User: The target is a cyclic nucleotide-binding domain-containing protein from Actinomycetes: MAEILDSLDPQDAKRVLAAGTRLTLPQGWSPIGEGTPADKAYLILEGEVSVRRHGEEVARLGAGNVVGESAIVNHTLRSASVVSLTPLKVVHFTSEQLERLADDVPAFGEALRSAAAERIEG

The starting design is a 91-residue minibinder: GLSFEENAEKHLKERGMDKMFEHAKEFGRENPGLADAYADELNDASDEQALMLLQYIVAVYVSEKEIEELLDAGEVTEEEAERMKREARQR

Where do they meet?

Advisor: Binder helices 3 and 4 lie against the target strand running from Thr21 to Pro26 and the loop residue Trp29. Helix 3 also reaches target Lys40, Tyr42 and His92. All structures and effects described here are computed predictions, judged at the interface, rather than measurements.

User: With the start as the running best, what does p.Ala45Leu do?

Advisor: It is predicted to be strongly deleterious. Binder Ala45, in the loop between helices 3 and 4, rests against target Trp29. With leucine, the binder cannot be placed reliably, perhaps because there is little room beside that ring.

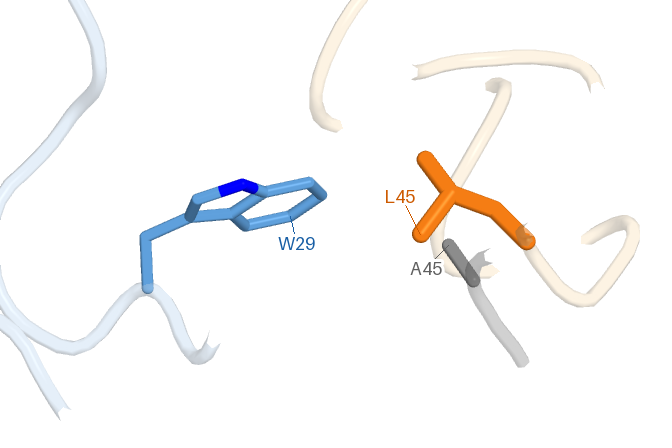
The p.Ala45Leu substitution, with the old side chain gray, the new one orange and target Trp29 blue. Here and below, any dashes link polar atoms that lie close in one sampled model; the text follows the consensus of the predictions, so the two can differ.

User: And p.Ala37Tyr, in helix 3?

Advisor: This variant underperforms badly in silico. The alanine's methyl group sits against target Thr21, whereas tyrosine yields no trustworthy binding arrangement. A large ring probably keeps the helix from approaching the strand.

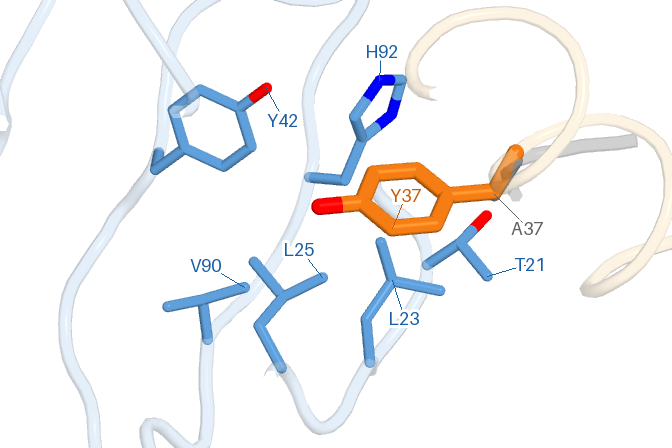
The p.Ala37Tyr variant laid onto the earlier pose, near target Thr21, Leu23 and His92.

User: What about p.Leu34Glu with p.Tyr56His?

Advisor: The predicted effect is strongly negative. Binder Leu34, in helix 3, touches target Leu23, while binder Tyr56, in helix 4, hydrogen-bonds to target Thr24 and lies along Thr24 to Pro26. The variant's placement is uncertain, and neither substitution can be blamed individually.

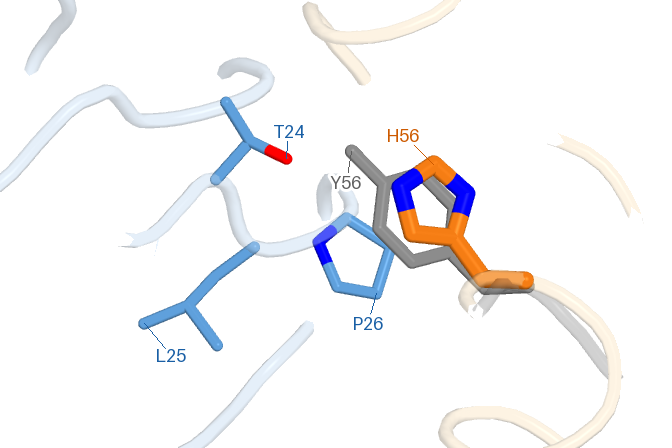
The p.Tyr56His substitution, with the variant laid onto the earlier pose beside target Thr24, Leu25 and Pro26.

User: How does p.Leu53Phe fare?

Advisor: Predicted affinity is much lower. In helix 4, binder Leu53 fits against target Pro26 and Trp29. Phenylalanine leaves no dependable model of the complex, suggesting that shape matters here as well as hydrophobicity.

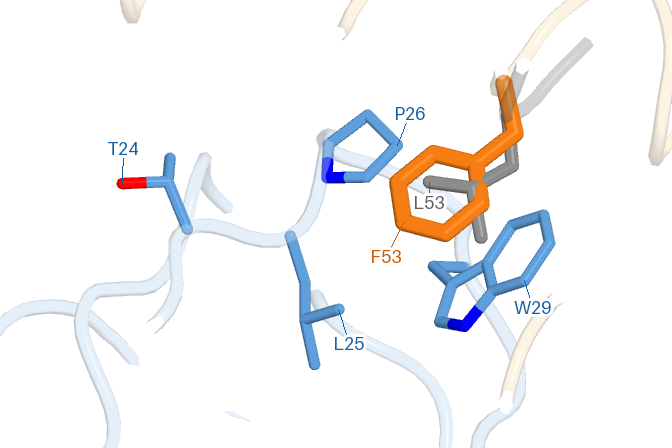
The p.Leu53Phe substitution near target Pro26 and Trp29.

User: What happens with p.Val60Gln, further along helix 4?

Advisor: It is predicted to be beneficial and becomes the running best. Valine makes no consistent target contact, glutamine only grazes target Thr24, and binder Arg89 loses its contact with that threonine. These changes do not readily explain the gain.

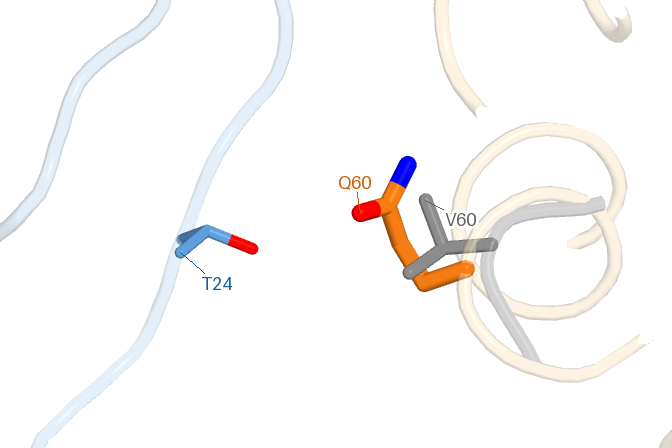
The p.Val60Gln substitution beside target Thr24.

User: And adding p.Tyr56His with p.Glu87Trp?

Advisor: The pair outperforms the running best in silico, and both are carried forward. Histidine keeps tyrosine's contacts and adds a hydrogen bond to the backbone of target Thr24. In helix 6, tryptophan lies against target Pro26, which glutamate hardly reaches. Aromatic faces suit proline rings, but either substitution could account for the gain.

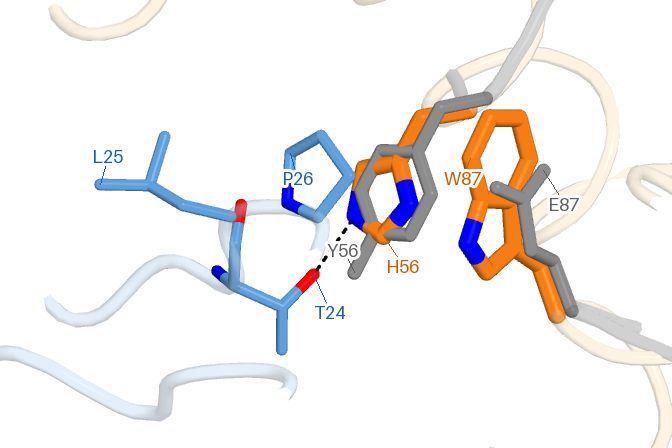
The p.Tyr56His and p.Glu87Trp substitutions with target Thr24, Leu25 and Pro26.

User: What does p.Leu51Ala do?

Advisor: It is predicted to be neutral and is not kept. Neither side chain at this helix 4 position makes lasting contact with the target, which plausibly explains the indifference.

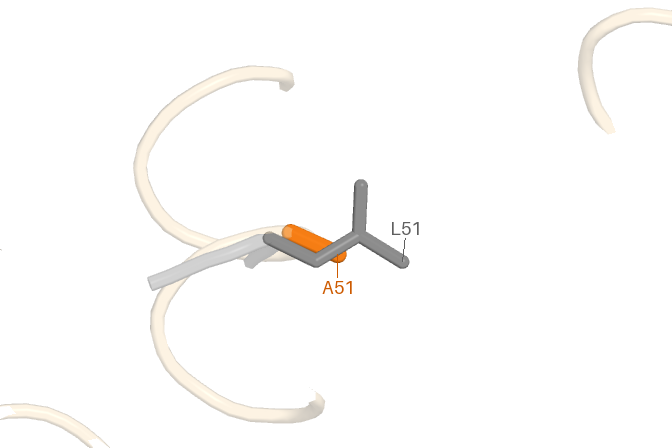
The p.Leu51Ala substitution, with no target residue close enough to draw.

User: How about p.Tyr38Trp, in helix 3?

Advisor: Predicted affinity is far lower. Binder Tyr38 leans on target Leu23 and hydrogen-bonds to both the backbone and side chain of target Thr24. Tryptophan keeps only the Leu23 contact, so the missing hydroxyl is a likely cause. Target Leu23 also trades contact with binder Leu34 for Ala37.

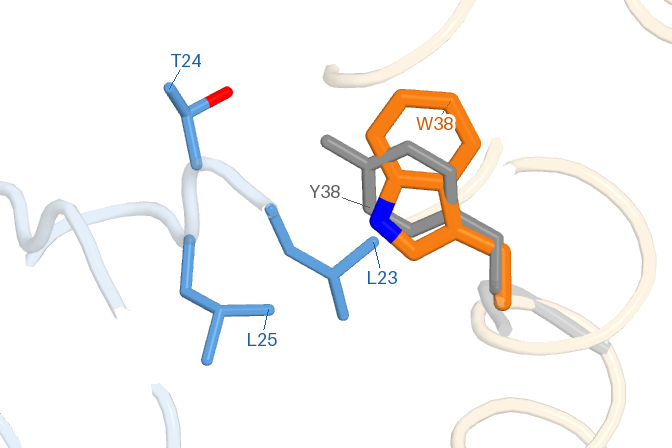
The p.Tyr38Trp substitution beside target Leu23, Thr24 and Leu25.

User: And p.Glu41Gln, in the same helix?

Advisor: The predicted effect is negative. Binder Glu41 touches target Leu25 and Tyr42, hydrogen-bonds to Trp29 and Tyr42, and forms a salt bridge with Lys40. Glutamine keeps the hydrogen bonds and exchanges Leu25 for target Pro31, but has no charge to pair with the lysine. That loss may outweigh a hydrogen bond gained between binder Asp40 and target His92.

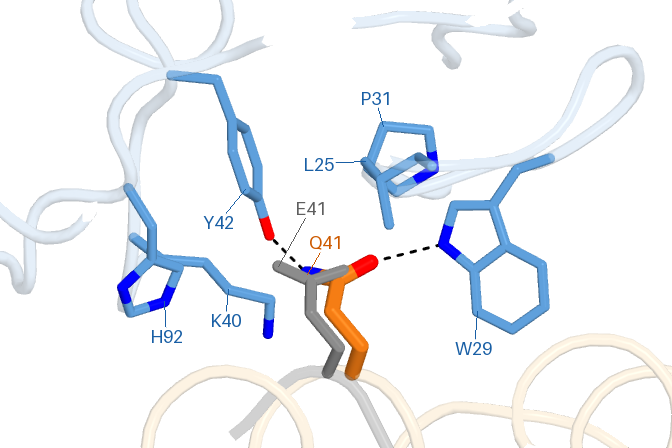
The p.Glu41Gln substitution among target Trp29, Pro31, Lys40 and Tyr42.

User: What comes of p.Tyr38Phe with p.Asp44Glu?

Advisor: Together they are predicted to be strongly deleterious. Phenylalanine retains contact with target Leu23 but loses both hydrogen bonds to Thr24, and binder His56 loses its bond to that residue's backbone. At binder position 44, in helix 3, either acid pairs with target Lys40 near the like-charged Asp39. The lost hydroxyl seems the likelier cause, though it is not isolated.

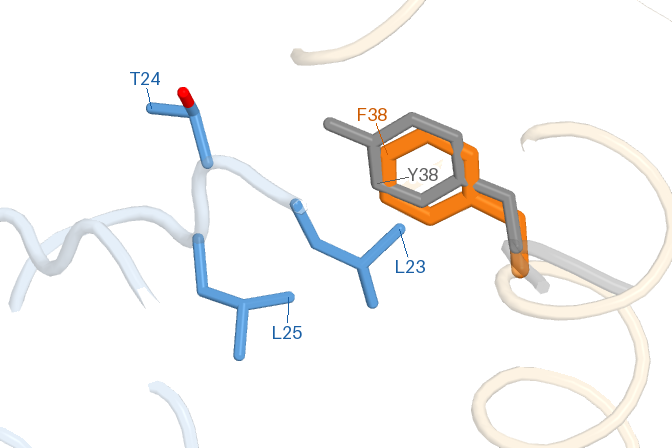
The p.Tyr38Phe substitution with target Leu23, Thr24 and Leu25.

User: And p.Glu41Leu with p.Asp44Asn?

Advisor: Predicted affinity is about unchanged, so the running best stands. Both salt bridges to target Lys40 disappear, with asparagine merely brushing it. Leucine makes no hydrogen bonds but nestles among target Leu25, Trp29, Tyr42 and His92. Hydrophobic contact, along with less repulsion from target Asp39, may compensate.

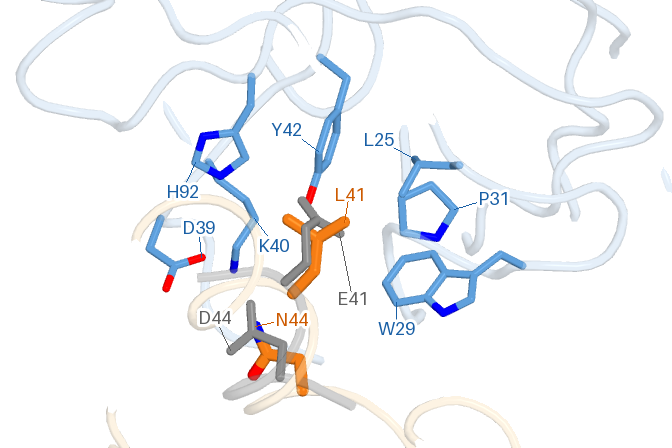
The p.Glu41Leu and p.Asp44Asn substitutions near target Leu25, Trp29, Asp39, Lys40 and Tyr42.

User: What about p.Gln60Tyr?

Advisor: The predicted effect is neutral, and glutamine stays. Tyrosine makes fuller contact with target Thr24, but extra contact at this spot apparently adds little.

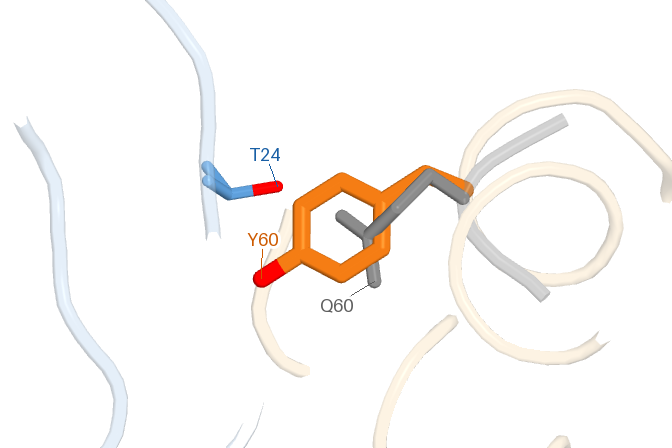
The p.Gln60Tyr substitution next to target Thr24.

User: How do p.Glu41Ala and p.Leu53Tyr fare together?

Advisor: They underperform by a wide margin in silico. Alanine touches only target Trp29, giving up glutamate's hydrogen bonds and salt bridge. Tyrosine keeps leucine's contacts and bonds to the backbone of target Ser30, yet binder Ala45 and Gln49 lose Trp29, and binder His56 loses its backbone bond to target Thr24. Lost polar contacts and crowding could both contribute.

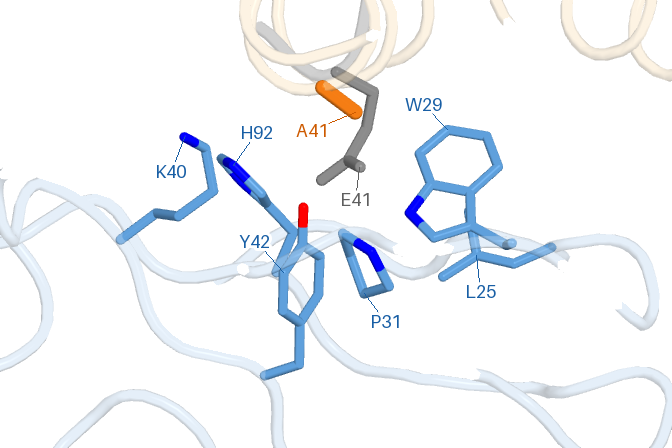
The p.Glu41Ala substitution near target Trp29, Lys40 and Tyr42.

User: And p.Ala37Ser with p.Leu53Val?

Advisor: The predicted effect is large and negative. Serine adds a hydrogen bond to target Thr21 and contact with Leu23, while the shorter valine keeps target Trp29 but loses Pro26. The binder also shifts, so the new bond may come with a poorer overall fit, which either substitution could cause.

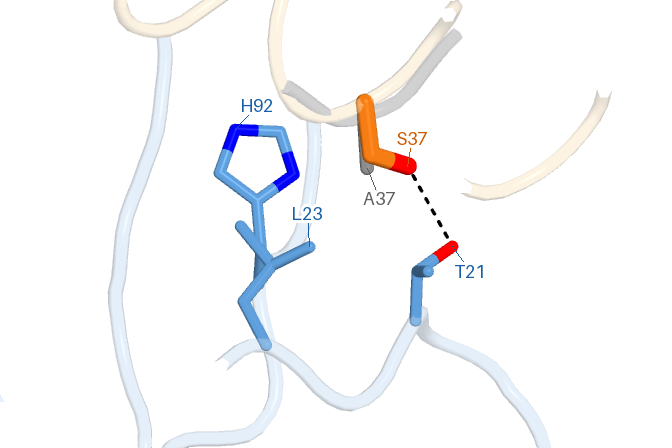
The p.Ala37Ser substitution beside target Thr21, Leu23 and His92.

User: What does p.Glu41Arg do?

Advisor: It is predicted to be deleterious. Arginine hydrogen-bonds to target Tyr42 and the Pro31 backbone, but loses the bond to Trp29 and places a positive charge beside Lys40. Turning attraction into repulsion probably costs more than the new contacts return.

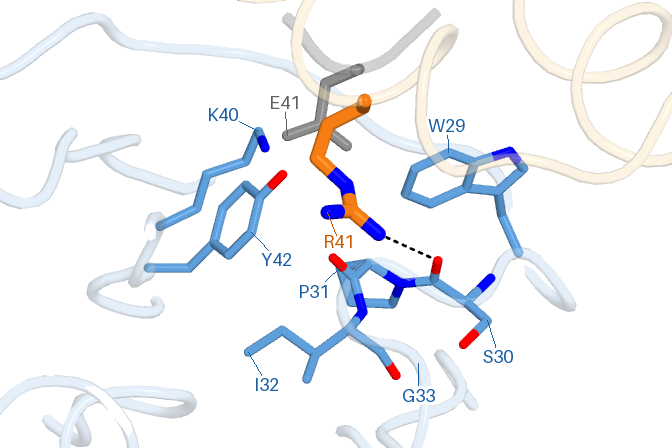
The p.Glu41Arg substitution among target Trp29, Pro31, Lys40 and Tyr42.

User: How about p.Leu34Tyr with p.Glu41Tyr?

Advisor: Predicted affinity is lower. Binder position 34 exchanges target Leu23 for Thr21 and Arg22. Binder Tyr41 makes broad contact and hydrogen-bonds to target His92, but lacks glutamate's salt bridge and bonds to target Trp29 and Tyr42. The two effects cannot be separated.

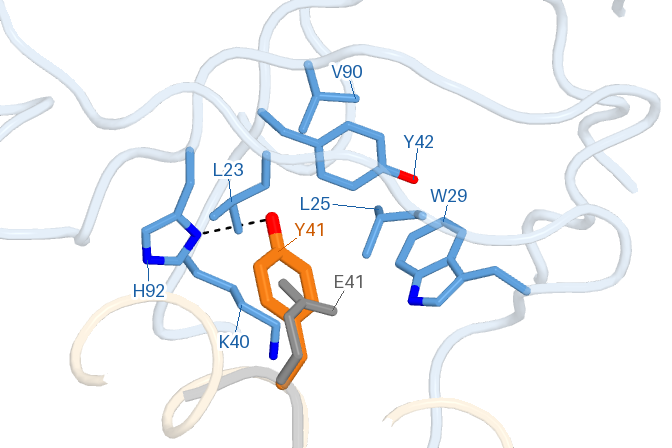
The p.Glu41Tyr substitution near target Leu25, Trp29, Lys40 and His92.

User: And p.Tyr38Val?

Advisor: This variant severely underperforms in silico. Valine scarcely reaches target Leu23 and offers no hydrogen bonds to Thr24. Binder Glu41 and Leu53 also lose touch with target Leu25 and Pro26, respectively. Tyrosine's reach and hydroxyl both seem to matter.

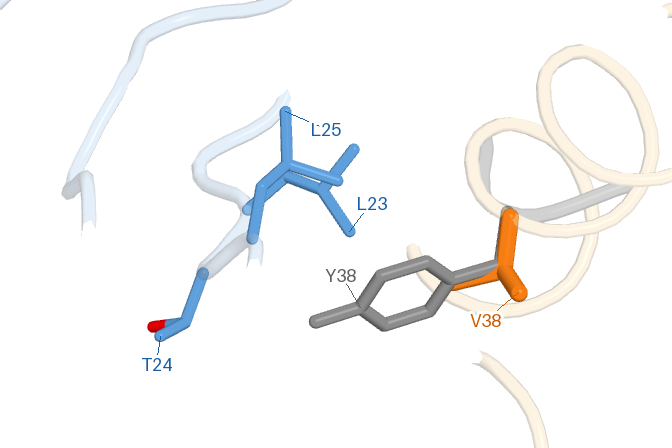
The p.Tyr38Val substitution beside target Leu23, Thr24 and Leu25.

User: What about p.Glu41Gln with p.Leu53Met?

Advisor: The combination is predicted to be deleterious. Methionine preserves the contacts with target Pro26 and Trp29, while glutamine again forfeits the salt bridge, and binder Asp40 comes near the like-charged target Asp39. Glutamine alone underperforms similarly, so methionine is not necessarily harmful.

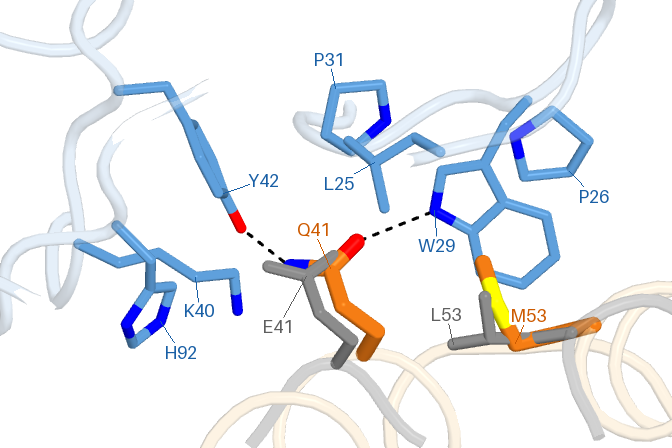
The p.Glu41Gln and p.Leu53Met substitutions with target Pro26, Trp29, Lys40 and Tyr42.

User: And p.Leu34Glu?

Advisor: The predicted effect is positive, making this the running best. Glutamate still touches target Leu23, presumably through its methylene groups. Binder Ala37 gains contact with Leu23, while binder Glu41 loses target Leu25, which does not clearly explain the benefit. Paired with p.Tyr56His in the starting design, this substitution is strongly unfavorable, so the background, now containing Gln60 and Trp87, appears to matter.

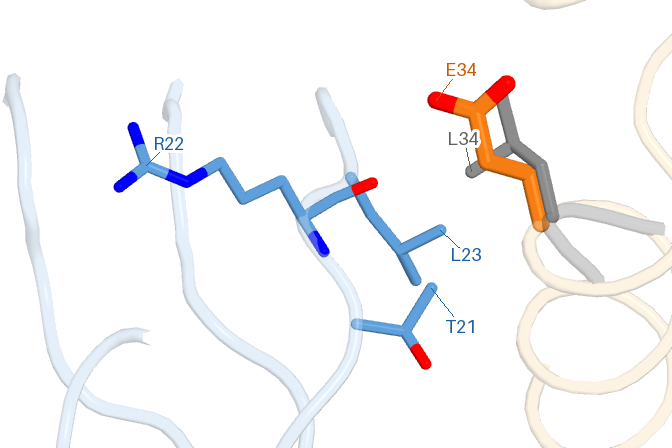
The p.Leu34Glu substitution near target Thr21, Arg22 and Leu23.

User: Which design is best overall?

Advisor: The design carrying p.Leu34Glu, p.Tyr56His, p.Val60Gln and p.Glu87Trp far outperforms the start in silico and has a confidently predicted interface.

Its sequence is: GLSFEENAEKHLKERGMDKMFEHAKEFGRENPGEADAYADELNDASDEQALMLLQHIVAQYVSEKEIEELLDAGEVTEEEAERMKRWARQR

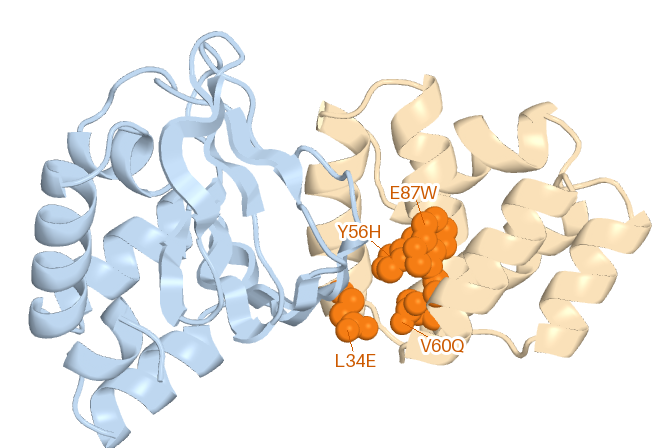
The whole final complex, with the target pale blue, the binder pale orange and side chains that differ from the start as orange spheres.

User: What does this target want from a binder?

Advisor: The predictions favor rings that lie along the target strand and hydrogen-bond to Thr24, as binder Tyr38 and His56 do. Around target Pro26 and Trp29, they favor close nonpolar contact from binder Ala45, Met52 and Leu53. Binder Trp87 adds to this, though its benefit is seen only together with His56.

At binder position 41, they favor glutamate, which links target Trp29, Tyr42 and Lys40, although leucine does about as well when accompanied by Asn44. Binder Glu34 and Gln60 are favored for less evident reasons.

The predictions argue against replacing binder Tyr38, putting bulky side chains at 37 or 45, placing an aromatic ring at 53, or bringing a positive charge to 41.